Substitutions in a minibinder directed at an exosome subunit

A histidine, set in a loop just beyond a pair of alanines, was the most distinctive residue of the site examined on this exosome subunit. Around it lay the target's N-terminal segment, neighbouring strands and a short stretch of helix, which together offered mostly small or nonpolar side chains and accessible backbone. The binder was a helical protein of 90 residues. All structures and effects on binding described here came from prediction, and are best read as plausible estimates that were never measured.

Target sequence: MASLPILWIEARVHAHATEDEDRVRAALGAALPAGEDRREALEGHMGNPIVRIVRRVDASAPIRQTWEAWRASGILEALGADGGSRLDDEGVLHMRFDKQEAYLGRLVLVRETDAIDVRVRLAAHPAKPEAFRRVAAALLAGGE

Starting binder sequence: QSVKAEFINNLTFLGSGPIQSEEDLEEVISDLKELVAEHKDELKKYKEVKVKMKEAKKYFEEQAKRYPKRAKKYKKSIKVVDELLEVLSQ

Backbone model:
Amino acid sequence: MASLPILWIEARVHAHATEDEDRVRAALGAALPAGEDRREALEGHMGNPIVRIVRRVDASAPIRQTWEAWRASGILEALGADGGSRLDDEGVLHMRFDKQEAYLGRLVLVRETDAIDVRVRLAAHPAKPEAFRRVAAALLAGGE
Amino acid sequence: QSVKAEFINNLTFLGSGPIQSEEDLEEVISDLKELVAEHKDELKKYKEVKVKMKEAKKYFEEQAKRYPKRAKKYKKSIKVVDELLEVLSQ
């Protein structure tokens, strides 16, 4: 099995006071099924409780399994049409998944702020934008 | 980026990146050796560094068995990882 040029994947989501935290965590798990969770109790502008859940994976096998699951879902093909604009200069690929669709088992890209915020840190040499773009292109193209 | 992040980036790229030439391979290897030579005391502090190096070695061993025509590249990479692990374990 080939290792991927990915250092880590991180997924972040908020559970607002009106939401079921277990359902939000289940949606997070549909987006990133492996990794360690960190839970933060936060407070909104008006004093309302908000929970932030951050899941992170940095082991090669779970990263590959996640990437393969994203490909099977069709999300990587959707990214390919817009993938270059989602890569920052530090080599992090950004995407956002719909919380409700993820809870229902479907990965759907969105641009709204209340989403599952996913970050993928690529490995490139040199660690510069041009090399990161080449690595991202190869990854999204499906690298046989 | 930090020394830890740079080392893990280069190590991950050595194993999984689209290396297109022998010169590119040697550049990655040279950068890894330089990071260890200049920063070994700092790199020793991170359990993750040794974990990642052992993962990379296992990957290279598997690839060398699976793809005999490419085994020279993988065996070179294994030798480099072993040398750097020895330095970081002192």

In the starting model, the binder's first helix lay along target residues Ser3 to Pro5, Leu7 and Ala123 to His125. The second helix met the target's His125 through Val28 and Asp31, while the third reached the target's Asp58 and N-terminus. Every substitution below was made in the binder, and each variant was built on and compared with the baseline, meaning the best design up to that point.

1. The pairing of p.Ala5Ser and p.Ile8Leu, both in the first helix, was predicted to improve binding. Ala5 had made no lasting contact, whereas the hydroxyl of Ser5 formed a hydrogen bond with the target's Arg121. Ile8 had rested against the target's Leu7, which Leu8 only grazed. Elsewhere, the binder's Asn9 came to lie against target Ala123, and its Tyr59 gained a hydrogen bond to the backbone of target Ser3. The new polar contacts offered a plausible explanation, although neither substitution could be credited alone. Both were carried into the new baseline.

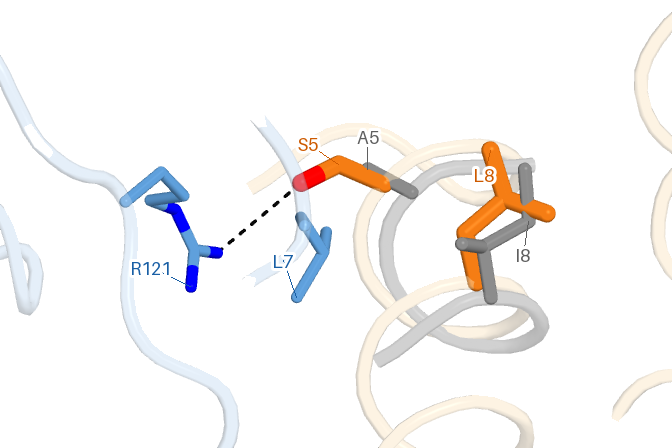
Close-up of p.Ala5Ser and p.Ile8Leu with target Leu7 and Arg121, showing old side chains in gray, new ones in orange and target residues in blue. Dashes in these pictures mark polar contacts in a single prediction; only those that persist from model to model count as bonds in the text.

2. With p.Lys52Leu, in the third helix, binding was expected to decrease relative to the baseline. Lys52 had donated a hydrogen bond to the backbone of the target's Asp58; leucine, which has no side-chain donor, merely brushed that residue. The binder's Glu48 also ceased to sit close to Asp58, but relief from this pairing of like charges apparently did not compensate. The position seemed to call for a long side chain with a polar tip, and lysine was retained.

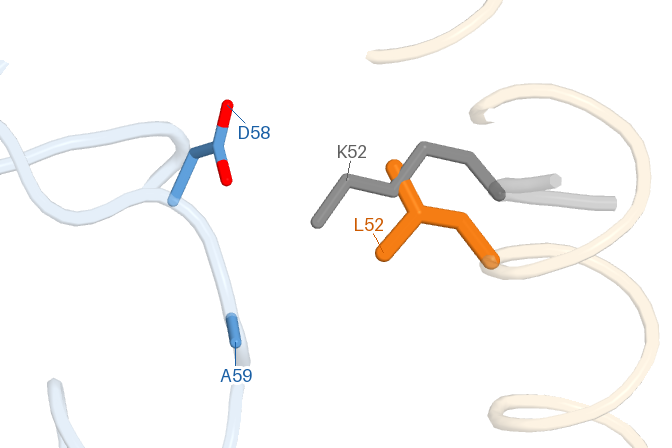
Close-up of p.Lys52Leu with target Asp58 and Ala59.

3. Set against the baseline, the p.Leu8Ala variant ranked lower for predicted binding. Both leucine and alanine made only marginal contact with the target's Leu7, and the binder's Glu48 again lost its proximity to target Asp58. These contacts did not account for the decline. A larger aliphatic side chain may have helped to shield the nonpolar edge of the interface even without close packing, and Leu8 was kept.

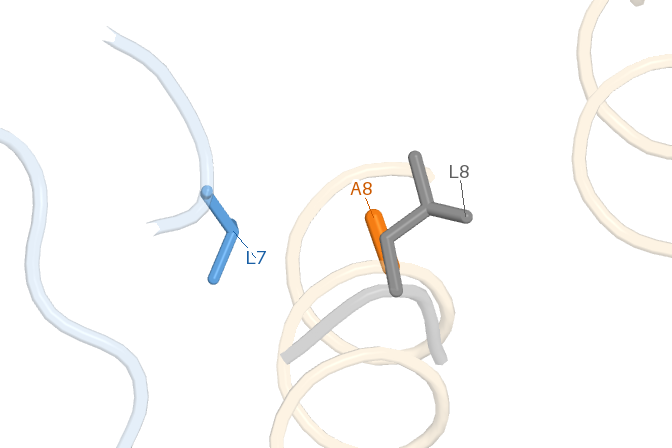
Close-up of p.Leu8Ala with target Leu7.

4. The substitution p.Phe13Leu appeared to diminish predicted affinity sharply. From the middle of the first helix, Phe13 had lain across the target's Ala123, Ala124 and His125. With leucine in its place, the binder could not be positioned reliably on the target, so no new contacts could be assigned. Because leucine is also hydrophobic, the result suggested that this shallow surface needed the breadth and flatness of an aromatic ring. The baseline was unchanged.

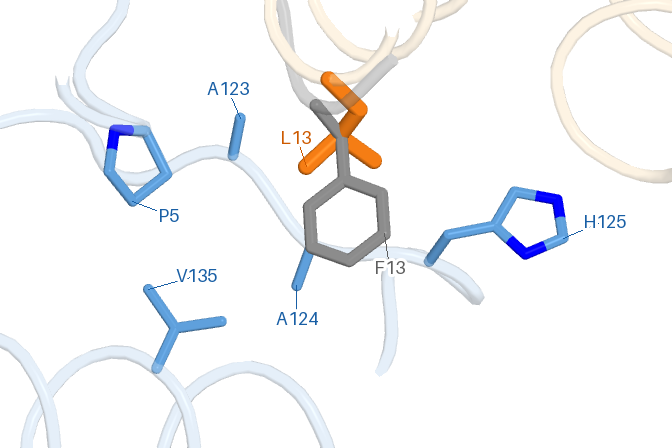
Close-up of p.Phe13Leu with target Pro5, Ala123, Ala124, His125 and Val135.

5. The p.Asn9Asp variant was modelled as probably much looser in its binding than the baseline. Asn9, one helical turn from Phe13, had nestled against the target's Ala123 and formed a hydrogen bond with the backbone of Ala124. The variant yielded no dependable model of the complex. Aspartate has nearly the same shape as asparagine, but it cannot donate a hydrogen bond from its side chain and carries a charge that is costly to bury. Either property could have explained the loss, and Asn9 remained.

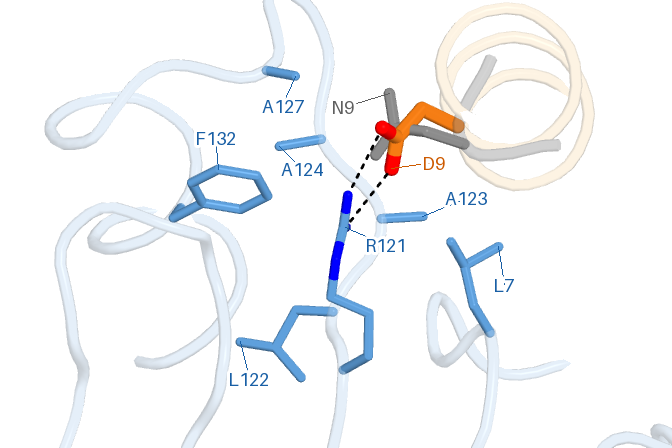
Close-up of p.Asn9Asp with target Leu7, Arg121, Leu122, Ala123, Ala124, Ala127 and Phe132.

6. The computed effect on affinity of p.Gly15Glu together with p.Lys52Leu was detrimental. Gly15, late in the first helix, had scarcely reached the target's Ser3, and the glutamate now leaned against it. Leu52 once more gave up the hydrogen bond to the backbone of target Asp58. Since p.Lys52Leu had been unfavourable by itself, it could have accounted for the result; the added contact at position 15 did not rescue it. Neither substitution was adopted.

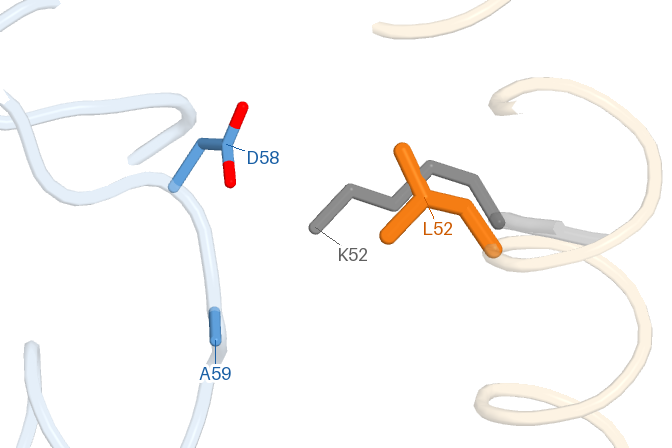
Close-up of p.Lys52Leu with target Asp58 and Ala59.

7. Taken together, p.Glu27Lys and p.Lys52Val gave far poorer predicted binding. In the baseline, Glu27 of the second helix lay at the fringe of the target's His125, and Lys52 was bonded to the backbone of target Asp58. No trustworthy bound arrangement emerged for the variant. Valine could not have supplied the lysine's hydrogen bond and is poorly suited to helices, while the other substitution reversed a charge near the histidine. Their contributions could not be separated, and both were discarded.

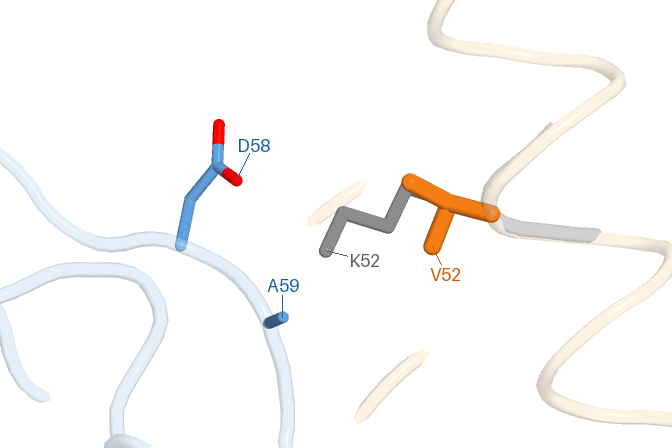
Close-up of p.Lys52Val with target Asp58 and Ala59, the variant being superimposed on the earlier design's pose.

8. Once p.Val28Ala and p.Tyr46Asp were introduced, binding was expected to fall far below that of the baseline. Ala28, in the second helix, still touched the target's His125, as the larger valine had. Position 46, in a loop, had no persistent target contact with either side chain. The binder's Ile19 gained contact with target Pro5, while its Ser16 drew away from target Ser3 and Leu4. These shifts hardly explained so large a decline, which may have reflected thinner packing at the histidine or a disturbance of the binder's own fold. The variant was set aside.

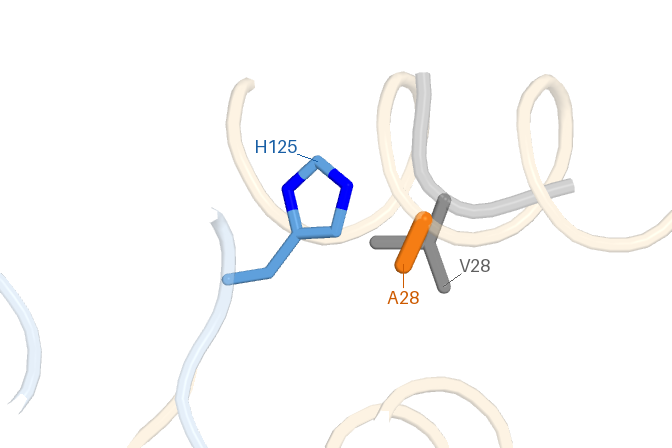
Close-up of p.Val28Ala with target His125.

9. Compared with the baseline, the p.Tyr59Phe variant ranked lower for computed binding. This third-helix ring stayed against the target's Ala2 and Ser3, but the hydrogen bond to the Ser3 backbone disappeared with the hydroxyl group. As the packing was preserved, the comparison suggested that the hydroxyl helped to secure the target's N-terminal segment in this baseline. Tyrosine was therefore retained.

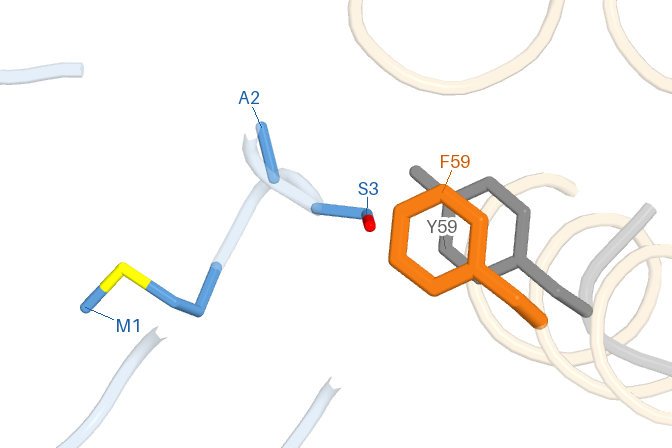
Close-up of p.Tyr59Phe with target Met1, Ala2 and Ser3.

10. The combination of p.Gln1Glu and p.Glu27Trp seemed to reduce predicted affinity greatly. The binder's first residue made no steady contact in either form. Trp27 spread over the target's His125 and Pro126, where glutamate had only skimmed the histidine. More contact thus accompanied a much worse prediction, which the contacts themselves did not explain. The bulky indole may have suited this edge poorly, or the lost carboxylate may have mattered, but an effect of p.Gln1Glu could not be excluded. The baseline stood.

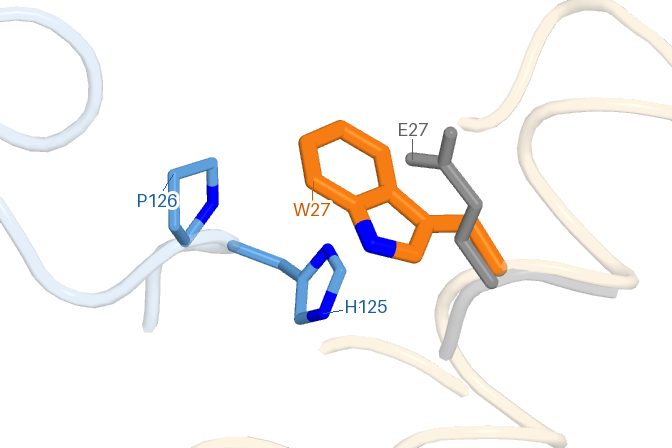
Close-up of p.Glu27Trp with target His125 and Pro126.

11. The variant carrying p.Ser5Ile and p.Asn9Asp was predicted to bind much more loosely than the baseline. Ser5 had been hydrogen bonded to the target's Arg121, and Asn9 to the backbone of target Ala124; with both replaced, the binder's placement became uncertain. Isoleucine has no hydroxyl to offer the arginine, but p.Asn9Asp alone had already produced a comparable collapse. Little could therefore be learned about position 5, and neither substitution was kept.

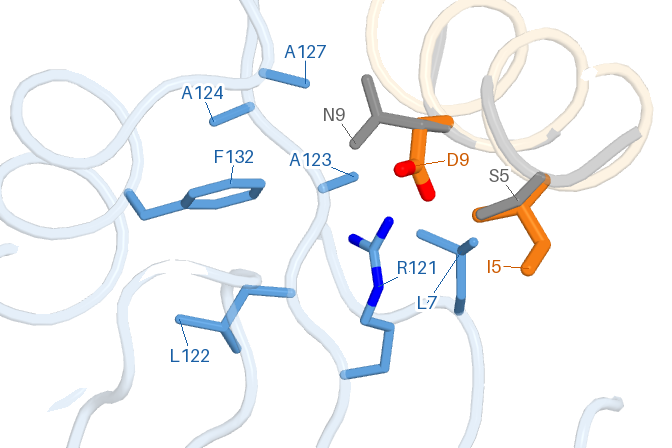
Close-up of p.Asn9Asp and p.Ser5Ile with target Leu7, Arg121, Leu122, Ala123, Ala124, Ala127 and Phe132, the variant being superimposed on the earlier design's pose.

12. The expected effect on affinity of p.Glu27Asp with p.Asp31Tyr was strongly detrimental. Both positions faced the target's His125 from the second helix, Glu27 touching it lightly and Asp31 forming a hydrogen bond with it. The variant could not be placed on the target with confidence. A short carboxylate is a natural partner for an imidazole NH, and tyrosine would probably have disrupted that geometry, although shortening residue 27 may also have contributed. Both original residues were retained.

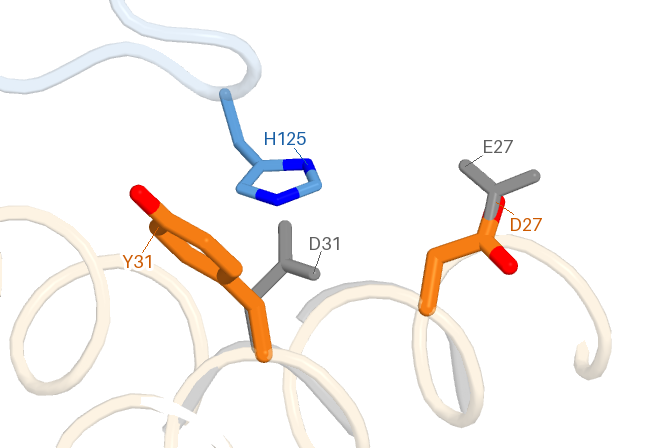
Close-up of p.Asp31Tyr and p.Glu27Asp with target His125, the variant being superimposed on the earlier design's pose.

13. The net result of p.Val28Ser and p.Tyr67Met was poorer predicted binding. Ser28 remained against the target's His125, while Met67, in a loop, lost the tyrosine's faint contact with target Met1. The binder's Ile19 picked up target Pro5 and Ala138, and its Lys52 formed a hydrogen bond with target Ser60. In exchange, binder Ser16 withdrew from target Ser3 and Leu4, and Tyr59 lost its bond to the Ser3 backbone. As with p.Val28Ala, a smaller residue at position 28 coincided with a looser hold on the target's N-terminal segment, though each came with a second substitution. The baseline was kept.

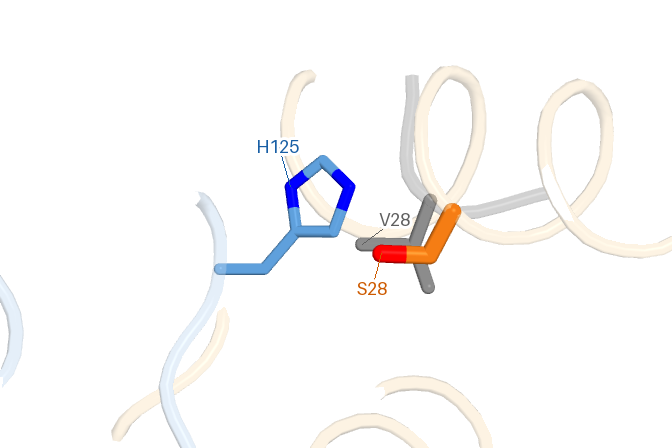
Close-up of p.Val28Ser with target His125.

14. When p.Phe13Tyr was combined with p.Ser16Asn, binding was expected to decrease. Tyr13 covered the target's Ala123, Ala124 and His125 just as phenylalanine had. Asn16, at the end of the first helix, stayed against target Leu4 and Pro5 and added a hydrogen bond to the Leu4 backbone, but no longer touched Ser3. The binder's Tyr59 also lost both its contact with target Ala2 and its bond to the Ser3 backbone. The larger residue at position 16 may have displaced the target's N-terminus, although this variant alone could not establish that. It was not carried forward.

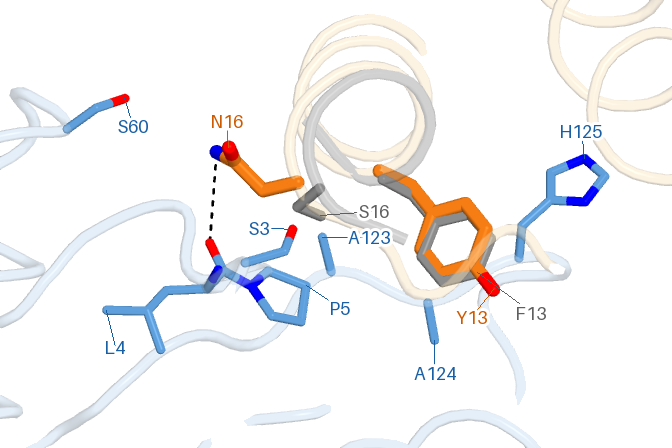
Close-up of p.Phe13Tyr and p.Ser16Asn with target Ser3, Leu4, Pro5, Ser60, Ala123, Ala124 and His125.

15. Measured against the baseline only in prediction, the variant with p.Asn9Lys and p.Ser16Thr ranked far lower for binding. The binder adopted a different pose, in which Lys9 had no stable partner and Thr16 merely grazed the target's Thr18. The asparagine's contacts with target Ala123 and Ala124 were gone, as were the serine's with target Ser3, Leu4 and Pro5. Together with p.Asn9Asp, this suggested that position 9 needed a compact, neutral amide, though the branched threonine may have shared responsibility. Both substitutions were rejected.

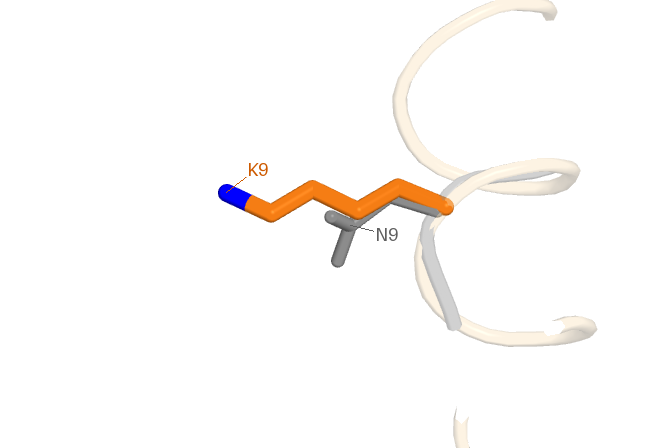
Close-up of p.Asn9Lys with the earlier binder superimposed on the new pose and no target residue near enough to be drawn.

16. The substitution p.Pro18Leu appeared to enhance predicted affinity. Pro18, in the loop after the first helix, had touched the target's Val135 in the starting model but made no steady contact in the current baseline. Leucine reached both Pro5 and Val135 of the target, bridging nonpolar surfaces of its N-terminal segment and a helix. The binder's Glu55 also gained a hydrogen bond to the backbone of target Ser60, while its Ser16 parted from target Ser3 and Leu4. Burial of the longer side chain presumably outweighed that loss, and the variant became the baseline.

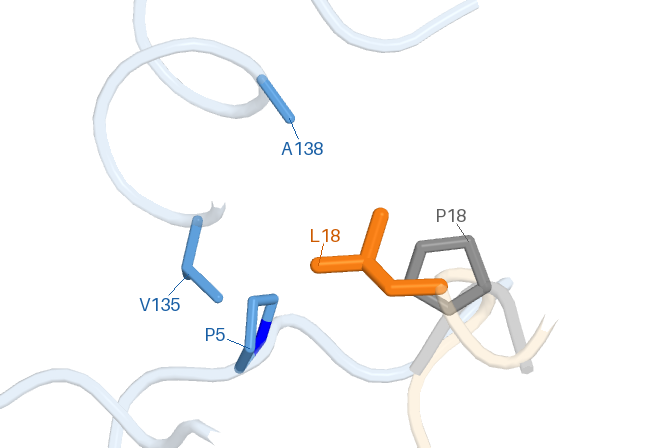
Close-up of p.Pro18Leu with target Pro5, Val135 and Ala138.

17. The variant bearing p.Thr12Ile and p.Ala64Val was modelled as probably binding more tightly than the baseline. In the first helix, Ile12 met the same target residues as threonine, namely Pro5, Leu7 and Ala123, while position 64 in the third helix stayed clear of the target. The hydrogen bonds from binder Ser5 to target Arg121 and from binder Glu55 to the target's Ser60 backbone were lost, as was the contact of binder Tyr59 with target Ser3. Isoleucine preserves the branching of threonine while removing a hydroxyl from nonpolar surroundings, which offered the likeliest explanation, although p.Ala64Val could have acted through the fold. Both entered the baseline.

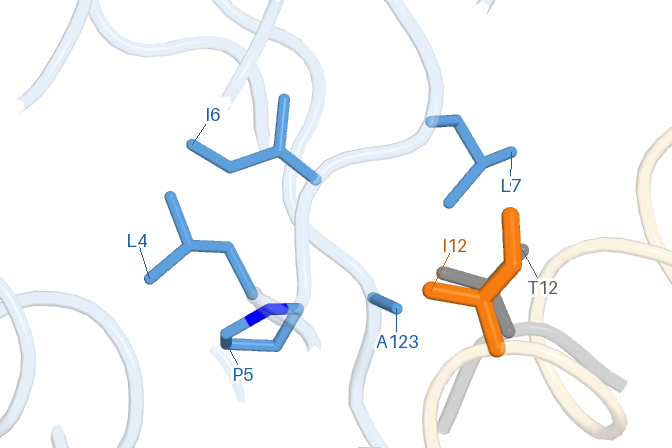
Close-up of p.Thr12Ile with target Leu4, Pro5, Ile6, Leu7 and Ala123.

18. No appreciable effect on affinity was expected from p.Phe13Tyr alone. The tyrosine ring lay across the target's Ala123, Ala124 and His125, like the phenylalanine it replaced, and its hydroxyl found no new partner. This supported the inference that position 13 required an aromatic ring. It also pointed to p.Ser16Asn as the likelier cause of the decline in variant 14, although the baseline had since changed. With nothing gained, Phe13 was retained.

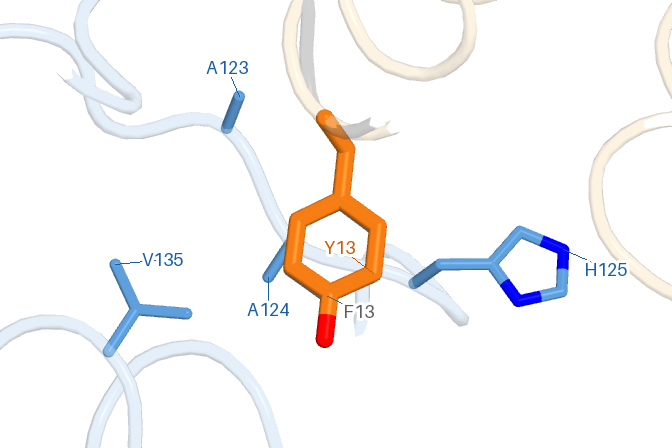
Close-up of p.Phe13Tyr with target Ala123, Ala124, His125 and Val135.

19. On balance, p.Leu14Ala gave improved predicted binding. Neither side chain at this first-helix position made lasting contact with the target, and the changes appeared elsewhere. The binder's Phe13 extended its contact to target Val135, its Glu27 settled against target His125, and its Glu48 against target Asp58. The effect was presumably indirect, with the smaller, helix-favouring alanine perhaps allowing the helices to sit slightly differently. The substitution was adopted.

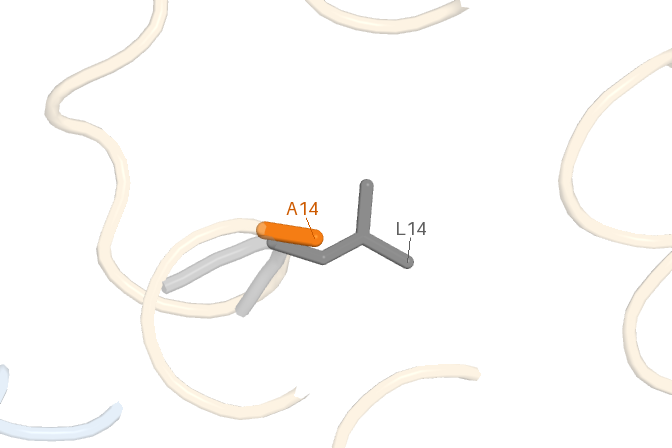
Close-up of p.Leu14Ala, with no target residue near enough to be drawn.

Variant 19 was the best design overall, with a confidently modelled interface and far better predicted binding than the starting binder. It carried p.Ala5Ser, p.Ile8Leu, p.Thr12Ile, p.Leu14Ala, p.Pro18Leu and p.Ala64Val.

Final binder sequence: QSVKSEFLNNLIFAGSGLIQSEEDLEEVISDLKELVAEHKDELKKYKEVKVKMKEAKKYFEEQVKRYPKRAKKYKKSIKVVDELLEVLSQ

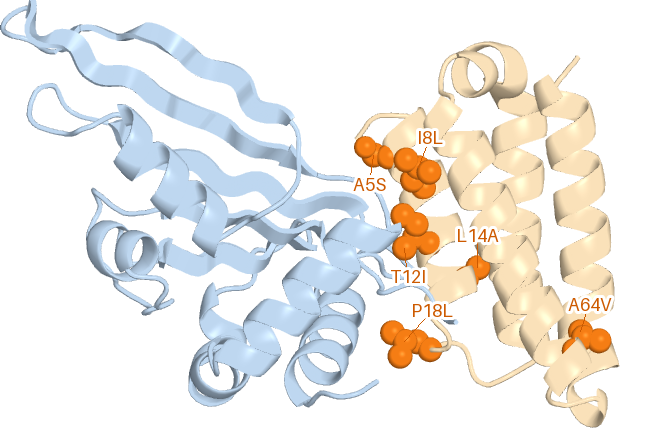
The whole final complex, with the target in pale blue, the binder in pale orange and side chains that differ from the start as orange spheres.

For this target, the predictions favoured an interface centred on the binder's first helix. Its clearest requirements were a neutral amide at position 9, bonded to the backbone of target Ala124, and an aromatic ring at position 13, spanning target Ala123 to His125. Around these, aliphatic residues suited the nonpolar surface formed by the target's Pro5, Leu7, Ala123 and Val135: leucine at positions 8 and 18 and, probably, isoleucine at 12. Small residues were preferred at 14 and, less certainly, at 16, while Gly15 lay close enough to target Ser3 for a hydrogen bond between their backbones. The bond from binder Ser5 to target Arg121 appeared dispensable.

At the periphery, the predictions favoured surrounding the target's His125 with Glu27, Val28 and a hydrogen-bonding Asp31, although these were only varied in paired substitutions. They also favoured lysine at position 52, reaching the backbone of target Asp58, and tyrosine at 59 beside the target's N-terminus, though its hydrogen bond did not persist in the final model. The changes to avoid were a charge at position 9, loss of the ring at 13, truncation at 8, an aliphatic residue at 52 and, more tentatively, bulky aromatics at 27 or 31 and smaller residues at 28.